The target is small ribosomal subunit protein uS8.

Target sequence: MLNDPLADALSIIKNAEIRGIHKCIIRPSSKLIGGVLTLLKEKGYLGNFEFVEDGKAGIYQVELLGSINNCGVIKPRYPIKLKEMDKWEARYLPARDFGLLILTTTDGIIAHDEARKKGIGGKLLAYVY

Starting nanobody, numbered sequentially along the chain: EVQLVESGGGLVKPGGSLRLSCAASGFTVSSYMMAWFRQAPGKEREFVSKIARRGITKYADSVKGRFTISRDNAKNSLYLQMNSLRAEDTAVYYCARFGLSGGLDDIIWGQGTLVTVSS

A model of the two together, with the target as the first chain:
């Protein structure tokens, strides 16, 4: 698929972080994007964000902290088993325990460290560091 | 030319302290996300601490409360103050600069400085 709203959202965030901008707008909103933003806020990569009605699907206004060096989607969304997690971490992140692999799992959108603790796999969505 | 040169490593007893320095040339340290990583023999390189361009810091759980990352823009240097050192802190410590492109190939690594914590 050439149209990927999550890829667009992460690209907007990455470019805004590079420019030193304190706030960016993510359009359109979605459950998937909202889940990723929530995880990034919980992990300290983003500040607060809020949904704002725009007469369409809505938008997010997102506070940037300057804490993200890079982020992007992982394509395709590989189904991965728990025992494969180390391979994928090494491929996308610069070191062990640095940054996030973001997965969609039966327990929702979670980071790879939480997936390890829960003993579950999932599908790769994105990386952030 | 962009370079990172670490210094300050050495032998120290458990409970002791060391201050690592990373002298940067060819760029301004406050303009980039800077970090410390370490690699113990036979292990993968692991995260220690980072400081974002706007000054927000993060630490690995294993060093939180004991290590402090800082920078001195006048000296164009990055520092790691390491207190309450333990044997498991023994490693080669690397300074890193994260490039603005964001790719893994845009990370500049220093040569490393060895920290040994033993009786």
């Amino acid at each position: 698929m050439l149209n990927d709203p999550l890829a667009d959202a992460l690209s907007i965030i990455k470019n805004a972080e590079i420019r030193g901008i304190h706030k960016c707008i993510i359009r359109p909103s979605s459950k998937l994007i909202g889940g990723v933003l929530t995880l990034l806020k919980e992990k300290g990569y983003l500040g607060n964000f809020e949904f704002v009605e725009d007469g369409k699907a809505g938008i997010y206004q997102v506070e940037l902290l300057g804490s993200i060096n890079n982020c992007g989607v992982i394509k395709p969304r590989y189904p991965i088993k728990l025992k494969e997690m180390d391979k994928w971490e090494a491929r996308y992140l610069p070191a062990r325990d640095f940054g996030l692999l973001i997965l969609t799992t039966t327990d929702g959108i979670i980071a790879h460290d939480e997936a390890r603790k829960k003993g579950i796999g999932g599908k790769l969505l994105a990386y952030v560091y | 030319e962009v370079q990172l040169v670490e210094s300050g490593g050495g032998l120290v007893k458990p409970g002791g302290s060391l201050r690592l320095s990373c002298a940067a040339s060819g760029f301004t340290v406050s303009s980039y996300m800077m970090a410390w990583f370490r690699q113990a023999p036979g292990k993968e390189r692991e995260f220690v601490s980072k400081i974002a361009r706007r000054g927000i810091t993060k630490y690995a759980d294993s060093v939180k409360g004991r290590f402090t990352i800082s920078r001195d823009n006048a000296k164009n240097s990055l520092y790691l103050q390491m207190n309450s050192l333990r044997a498991e802190d023994t490693a080669v410590y690397y300074c890193a600069r994260f490039g603005l492109s964001g790719g893994l190939d845009d990370i500049i690594w220093g040569q490393g400085t060895l920290v040994t914590v033993s009786s």

All structures and binding outcomes here are computational predictions, and none has been measured.

Q: Is L104Y in the binder's CDR3 likely to hurt the interaction with the target?

A: Yes, it is predicted to hurt. Leu104 rests against the target's Pro94 and Tyr129, whereas tyrosine keeps only the Pro94 contact. The larger, more rigid ring may fit this spot less well. The starting sequence remains the working design.

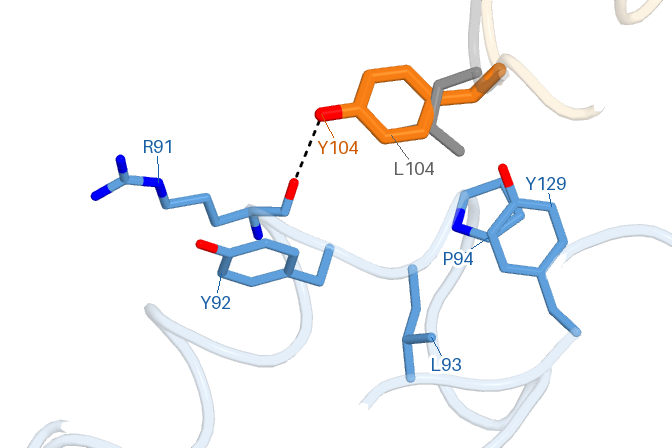
L104Y beside target Pro94 and Tyr129, with the old side chain in gray, the new one in orange and target residues in blue. Throughout, dashed lines are the polar contacts of just the one model drawn; some don't hold up in repeat predictions, and the text doesn't count them.

Q: Compare the I56P variant, altered in CDR2, with the working design: which is predicted to bind more tightly?

A: Neither; they look equivalent. Ile56 lies against target Leu65, while proline only grazes Leu65 and Ser67. That hydrophobic contact seems to contribute little, and Ile56 stays.

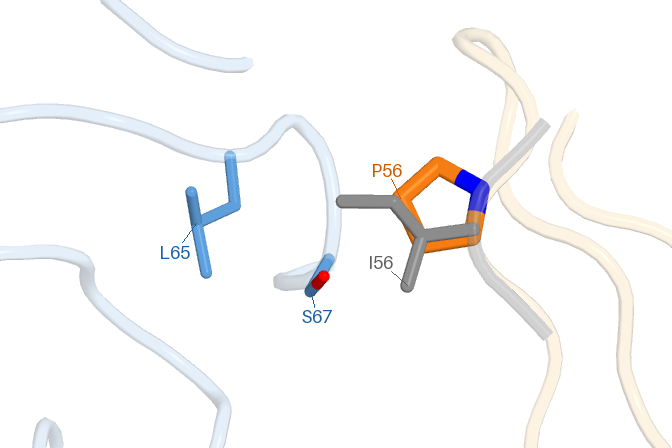
I56P next to target Leu65 and Ser67.

Q: Is the pair V29I and K58E harmful or helpful to the complex?

A: Neither; the prediction is roughly neutral. Position 29 in CDR1 makes no lasting target contact with either side chain. In CDR2, glutamate gives up the hydrogen bond from Lys58 to the backbone of target Lys43, which suggests that this bond is dispensable. Neither substitution is kept.

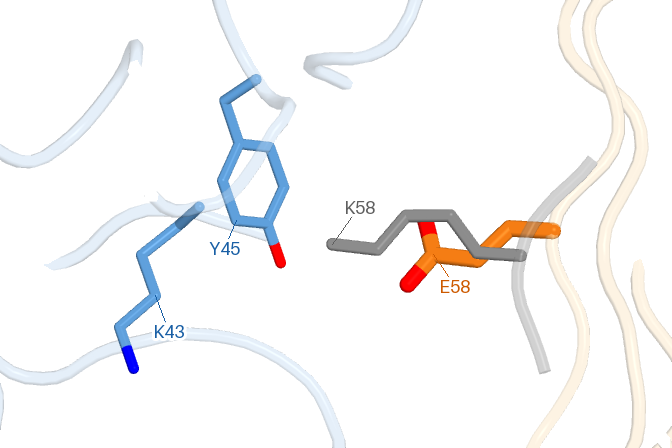
K58E with target Lys43 and Tyr45.

Q: If K58Y were adopted, would it be worth keeping for binding purposes?

A: Not especially; predicted binding barely changes. Tyrosine trades the bond to target Lys43 for hydrogen bonds to the target's Gly44 backbone and Ser67, and also leans on Ser67. The new contacts bring no evident advantage, so Lys58 stays.

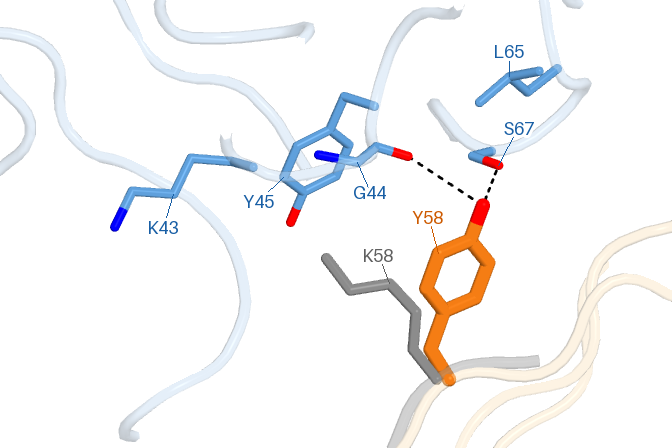
K58Y among target Lys43, Gly44 and Ser67.

Q: Would you expect I56L to weaken the interaction?

A: No, the modelled interaction stays about the same. Leucine meets target Leu65 much as isoleucine does. Elsewhere, binder Phe47 gains a backbone-to-backbone hydrogen bond with target Arg96, and the backbone of binder Ser101 loses its bond to target Lys14. The working design is unchanged.

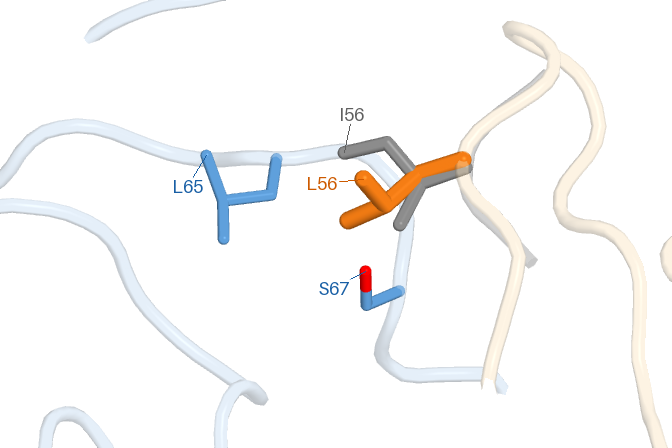
I56L alongside target Leu65 and Ser67.

Q: Which should bind more tightly, the variant with R53Y and F98Y or the working design?

A: The working design, by a wide predicted margin. Its Arg53, in CDR2, hydrogen-bonds to the backbone of the target's helical Glu17 and Ile18 and touches Ile18. Its Phe98, in CDR3, nestles among target Asn69, Pro94, Phe98 and Tyr129. The variant cannot be placed reliably on the target, so its contacts are unknown and neither substitution can be blamed alone.

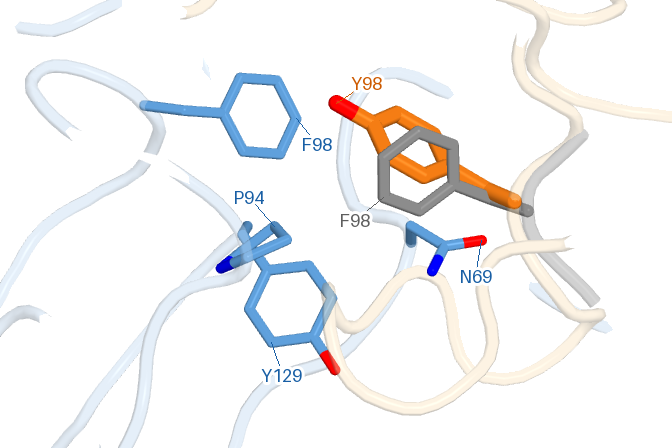
Binder F98Y, with the variant laid onto the working design's pose, near target Asn69, Pro94, Phe98 and Tyr129.

Q: Does A52N in CDR2 harm or help the complex?

A: It helps, according to the prediction. Ala52 only brushes target Gly66 and Ser67. Asparagine settles against Gly66 and hydrogen-bonds to Ser67 and to the backbone of Leu65 and Gly66. Its amide seems to have the reach and polarity this target loop needs.

The bond between binder Phe47 and target Arg96 also appears, and that between binder Ser101 and target Lys14 disappears, but the same exchange accompanies I56L without benefit. A52N joins the working design.

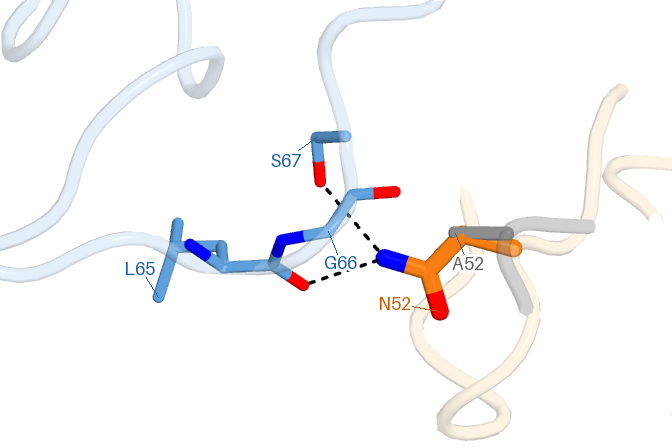
A52N at target Leu65, Gly66 and Ser67.

Q: Would M33Q and N52S, made together, be worth keeping?

A: No, predicted binding declines. Met33 in CDR1 contacts target Ser67 and Asn69; glutamine stays against Asn69 and hydrogen-bonds to it and to the Ser67 backbone. Serine at 52, however, loses asparagine's hydrogen bonds and only skims the loop, and binder Phe98 loses contact with target Pro94. Serine may be too short, although the two effects cannot be separated. Met33 and Asn52 stay.

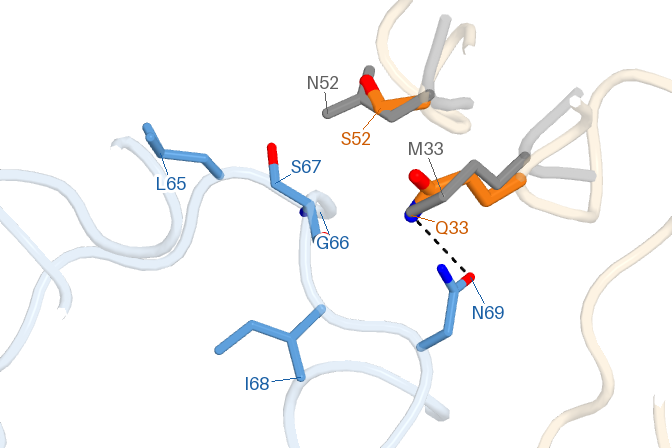
M33Q and N52S along the target stretch from Leu65 to Asn69.

Q: Is combining F98Y with L104I likely to hurt the interaction?

A: Yes, the predicted loss is large. In the working design, binder Phe98 contacts target Asn69, Pro94 and Phe98, and Leu104 contacts target Pro94 and Tyr129. No dependable arrangement emerges for the variant, which is dropped. F98Y is common to both pairs that behave this way, hinting that its hydroxyl is poorly accommodated, but it is not tested alone.

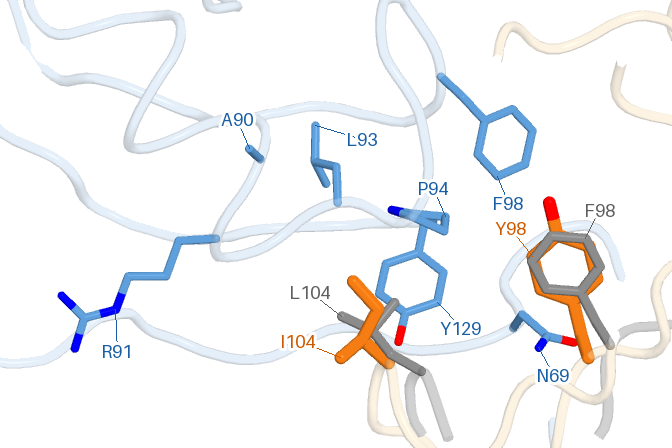
Binder L104I and F98Y near target Asn69, Pro94, Phe98 and Tyr129.

Q: Set the CDR3 variant with G99D and S101G against the working design: which should bind more tightly?

A: The variant, by a large predicted margin. Position 99 only grazes target Asn69, whether glycine or aspartate. Ser101 has a faint contact with target Lys14, whereas Gly101 forms a backbone-to-backbone hydrogen bond with Asn69.

Nearby, binder Leu100 now meets target Ile18, and Leu104 adds contact with target Leu93 and a backbone hydrogen bond to Tyr129. Binder Ile56 eases away from target Leu65. Glycine's flexibility may let CDR3 settle closer, but the credit belongs to the pair, and both enter the working design.

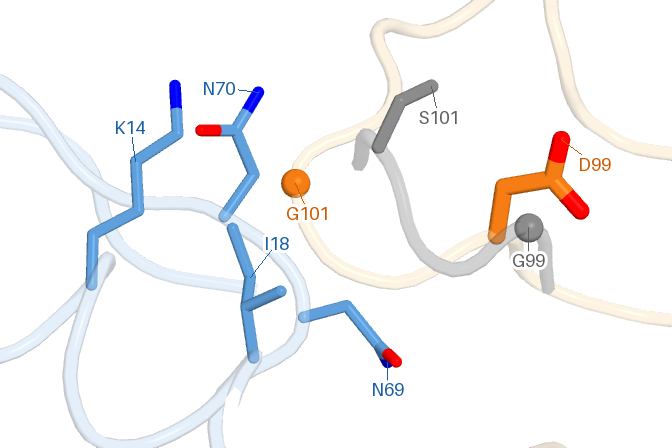
S101G and G99D with target Lys14, Ile18, Asn69 and Asn70.

Q: Is R54L in CDR2 harmful or helpful?

A: Harmful, in the modelled complex. Arg54 lies along target His22 and Leu65 and hydrogen-bonds to the Leu64 backbone. Leucine retains only the Leu65 contact, probably because it lacks arginine's length and polar tip. Arg54 stays.

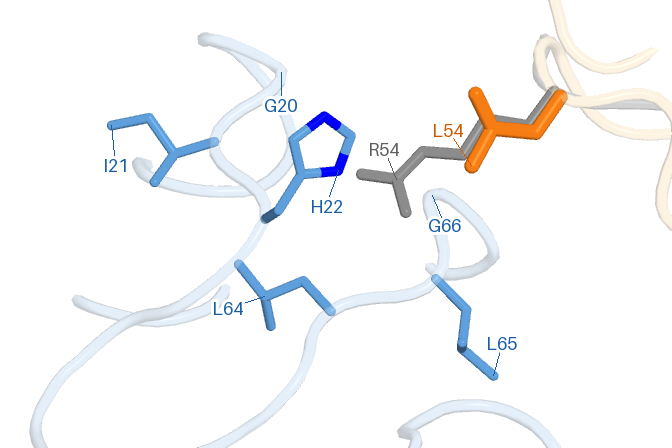
R54L facing target His22, Leu64 and Leu65.

Q: If I56S were adopted, would it earn its place?

A: Not especially; computed binding hardly moves. Ile56 now only skims target Leu65, and serine makes no consistent contact, so there seems little to lose. The working design keeps isoleucine.

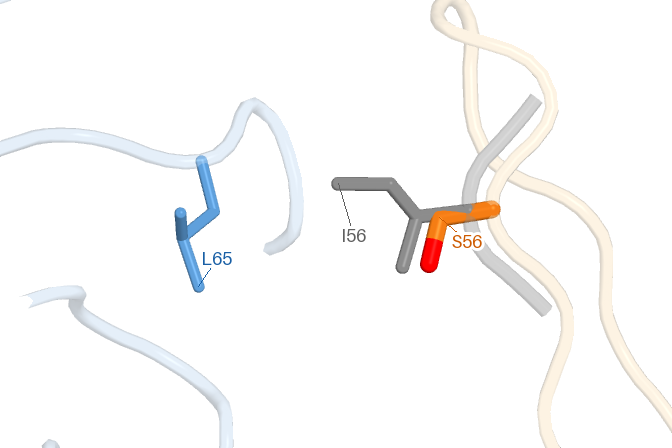
I56S near target Leu65.

Q: Is L100Q in CDR3 likely to weaken the interaction?

A: No, it is predicted to stay about the same. Glutamine preserves leucine's contact with target Ile18, adds one with Glu17 and hydrogen-bonds to the Ile68 backbone. The cost of taking an amide out of water may offset these additions. Leu100 is retained.

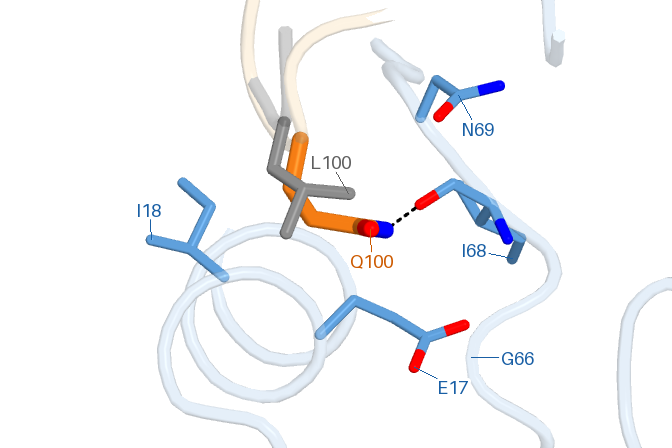
L100Q among target Glu17, Ile18 and Ile68.

Q: Between the working design and a variant with R54T and G103A, which is expected to bind more tightly?

A: The working design, by a long way. Threonine loses Arg54's contact with target His22 and its bond to Leu64, and scarcely reaches Leu65. Position 103 in CDR3 only brushes target Asn70 and Tyr129 either way, while binder Leu100 loses target Ile18. Removing arginine probably contributes, and alanine may disturb CDR3, but their shares are unresolved.

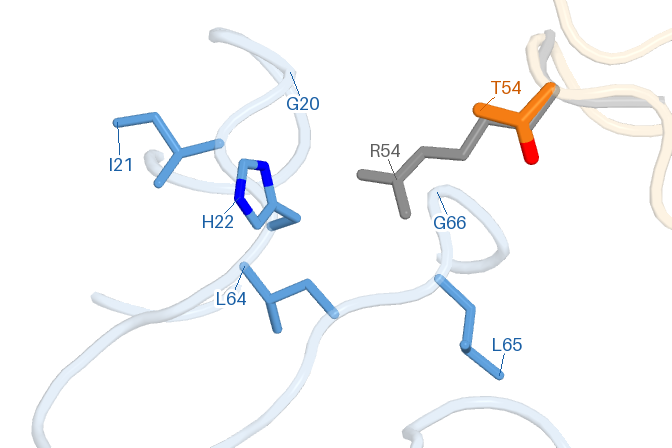
R54T opposite target His22, Leu64 and Leu65.

Q: Does F98R in the binder help or harm the complex?

A: It is predicted to do severe harm. Phenylalanine occupies a largely nonpolar site formed by target Asn69, Pro94, Phe98 and Tyr129. With arginine there is no trustworthy placement from which to read contacts. A charged group plausibly suits this site much less than a plain aromatic ring, and phenylalanine stays.

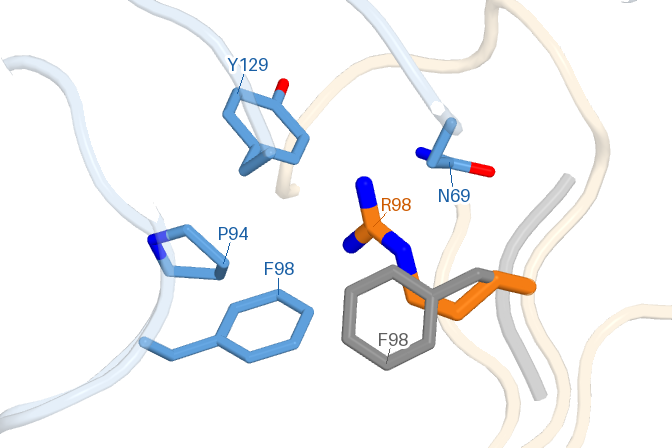
Binder F98R with target Asn69, Pro94, Phe98 and Tyr129.

Q: Would K58Q be worth keeping for binding?

A: Not particularly; the prediction is much the same. Like lysine, glutamine hydrogen-bonds to the backbone of target Lys43. Binder Ile56 regains target Leu65 while Leu100 loses target Ile18. A positive charge at 58 appears unnecessary, but the substitution is not carried forward.

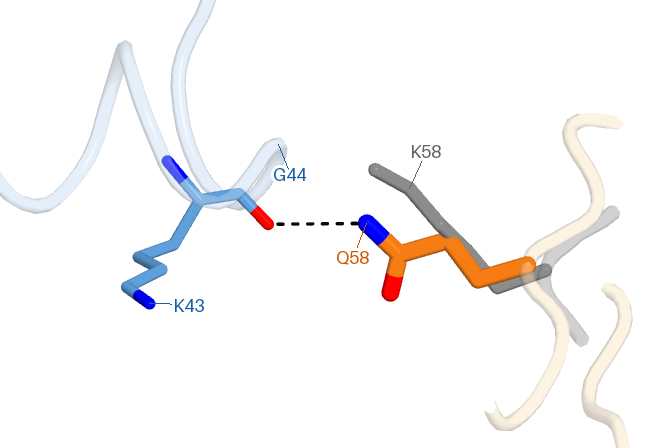
K58Q beside target Lys43 and Gly44.

Q: Should we expect G101F to hurt the interaction?

A: Yes, predicted binding falls sharply. Phenylalanine keeps the backbone bond with target Asn69 and adds contacts with Lys14 and Ile18, while binder Leu104 loses its backbone bond to target Tyr129. These contacts alone hardly explain so large a drop; a bulky residue may strain a loop shape that glycine permits. Gly101 stays.

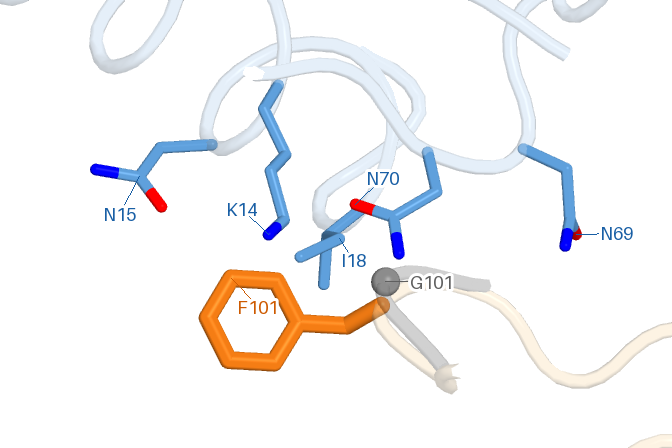
G101F near target Lys14, Ile18 and Asn69.

Q: Compare the variant carrying R54W and L104F with the working design: which should bind more tightly?

A: The prediction favors the working design. Tryptophan spreads over target Gly20, His22, Leu64, Leu65 and Gly66 but lacks arginine's hydrogen bond to Leu64. Phenylalanine adds target Arg91 to leucine's contacts with Tyr92, Leu93, Pro94 and Tyr129, but loses the backbone bond to Tyr129.

Binder Ile56 also regains target Leu65, and binder Lys50 loses target Phe98. Broader contact apparently fails to repay what is lost, though neither substitution is isolated. Both are discarded.

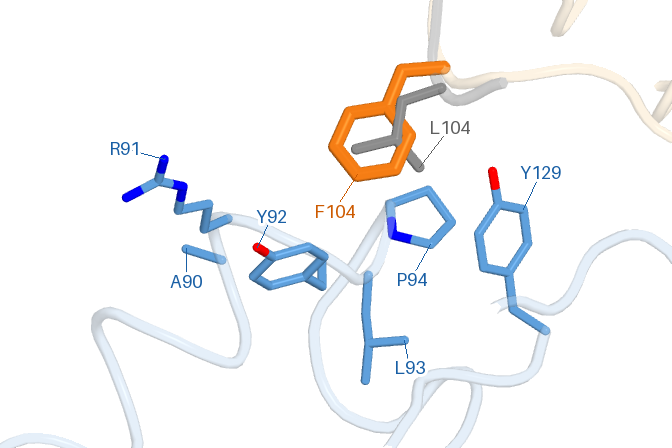
L104F against target Arg91, Tyr92, Leu93, Pro94 and Tyr129.

The best design overall carries A52N, G99D and S101G. It has a confidently modelled interface and is predicted to bind far better than the starting nanobody.

Final sequence: EVQLVESGGGLVKPGGSLRLSCAASGFTVSSYMMAWFRQAPGKEREFVSKINRRGITKYADSVKGRFTISRDNAKNSLYLQMNSLRAEDTAVYYCARFDLGGGLDDIIWGQGTLVTVSS

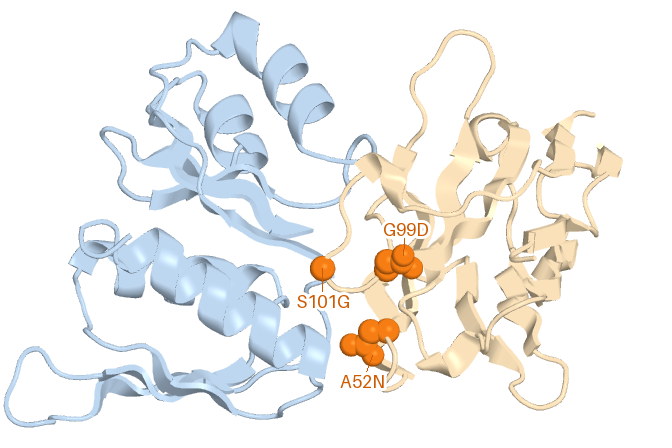
The whole final complex, with the target in pale blue, the binder in pale orange and side chains that differ from the start as orange spheres.

Against uS8, the predictions favor a binder that covers the patch around target Pro94, Phe98 and Tyr129 with well-fitting nonpolar side chains, especially phenylalanine at binder position 98 and leucine at 104. Binder Ile107 and framework residues Phe37 and Phe47 also contact this region, though their importance is untested.

They also favor hydrogen bonds to the target backbone from Leu64 to Asn69. On the binder, that means asparagine at 52, a long donor such as arginine at 54, and a flexible glycine at 101, here accompanied by Asp99. Positions 56, 58 and 100 tolerate the substitutions tried without gaining from them.

The predictions argue against arginine, and probably tyrosine, at binder position 98, bulk at 101, aromatic rings at 104, and giving up the hydrogen bonds of Asn52 or Arg54. Extra contact alone is a poor guide: larger side chains can touch more of this target and still lower predicted binding.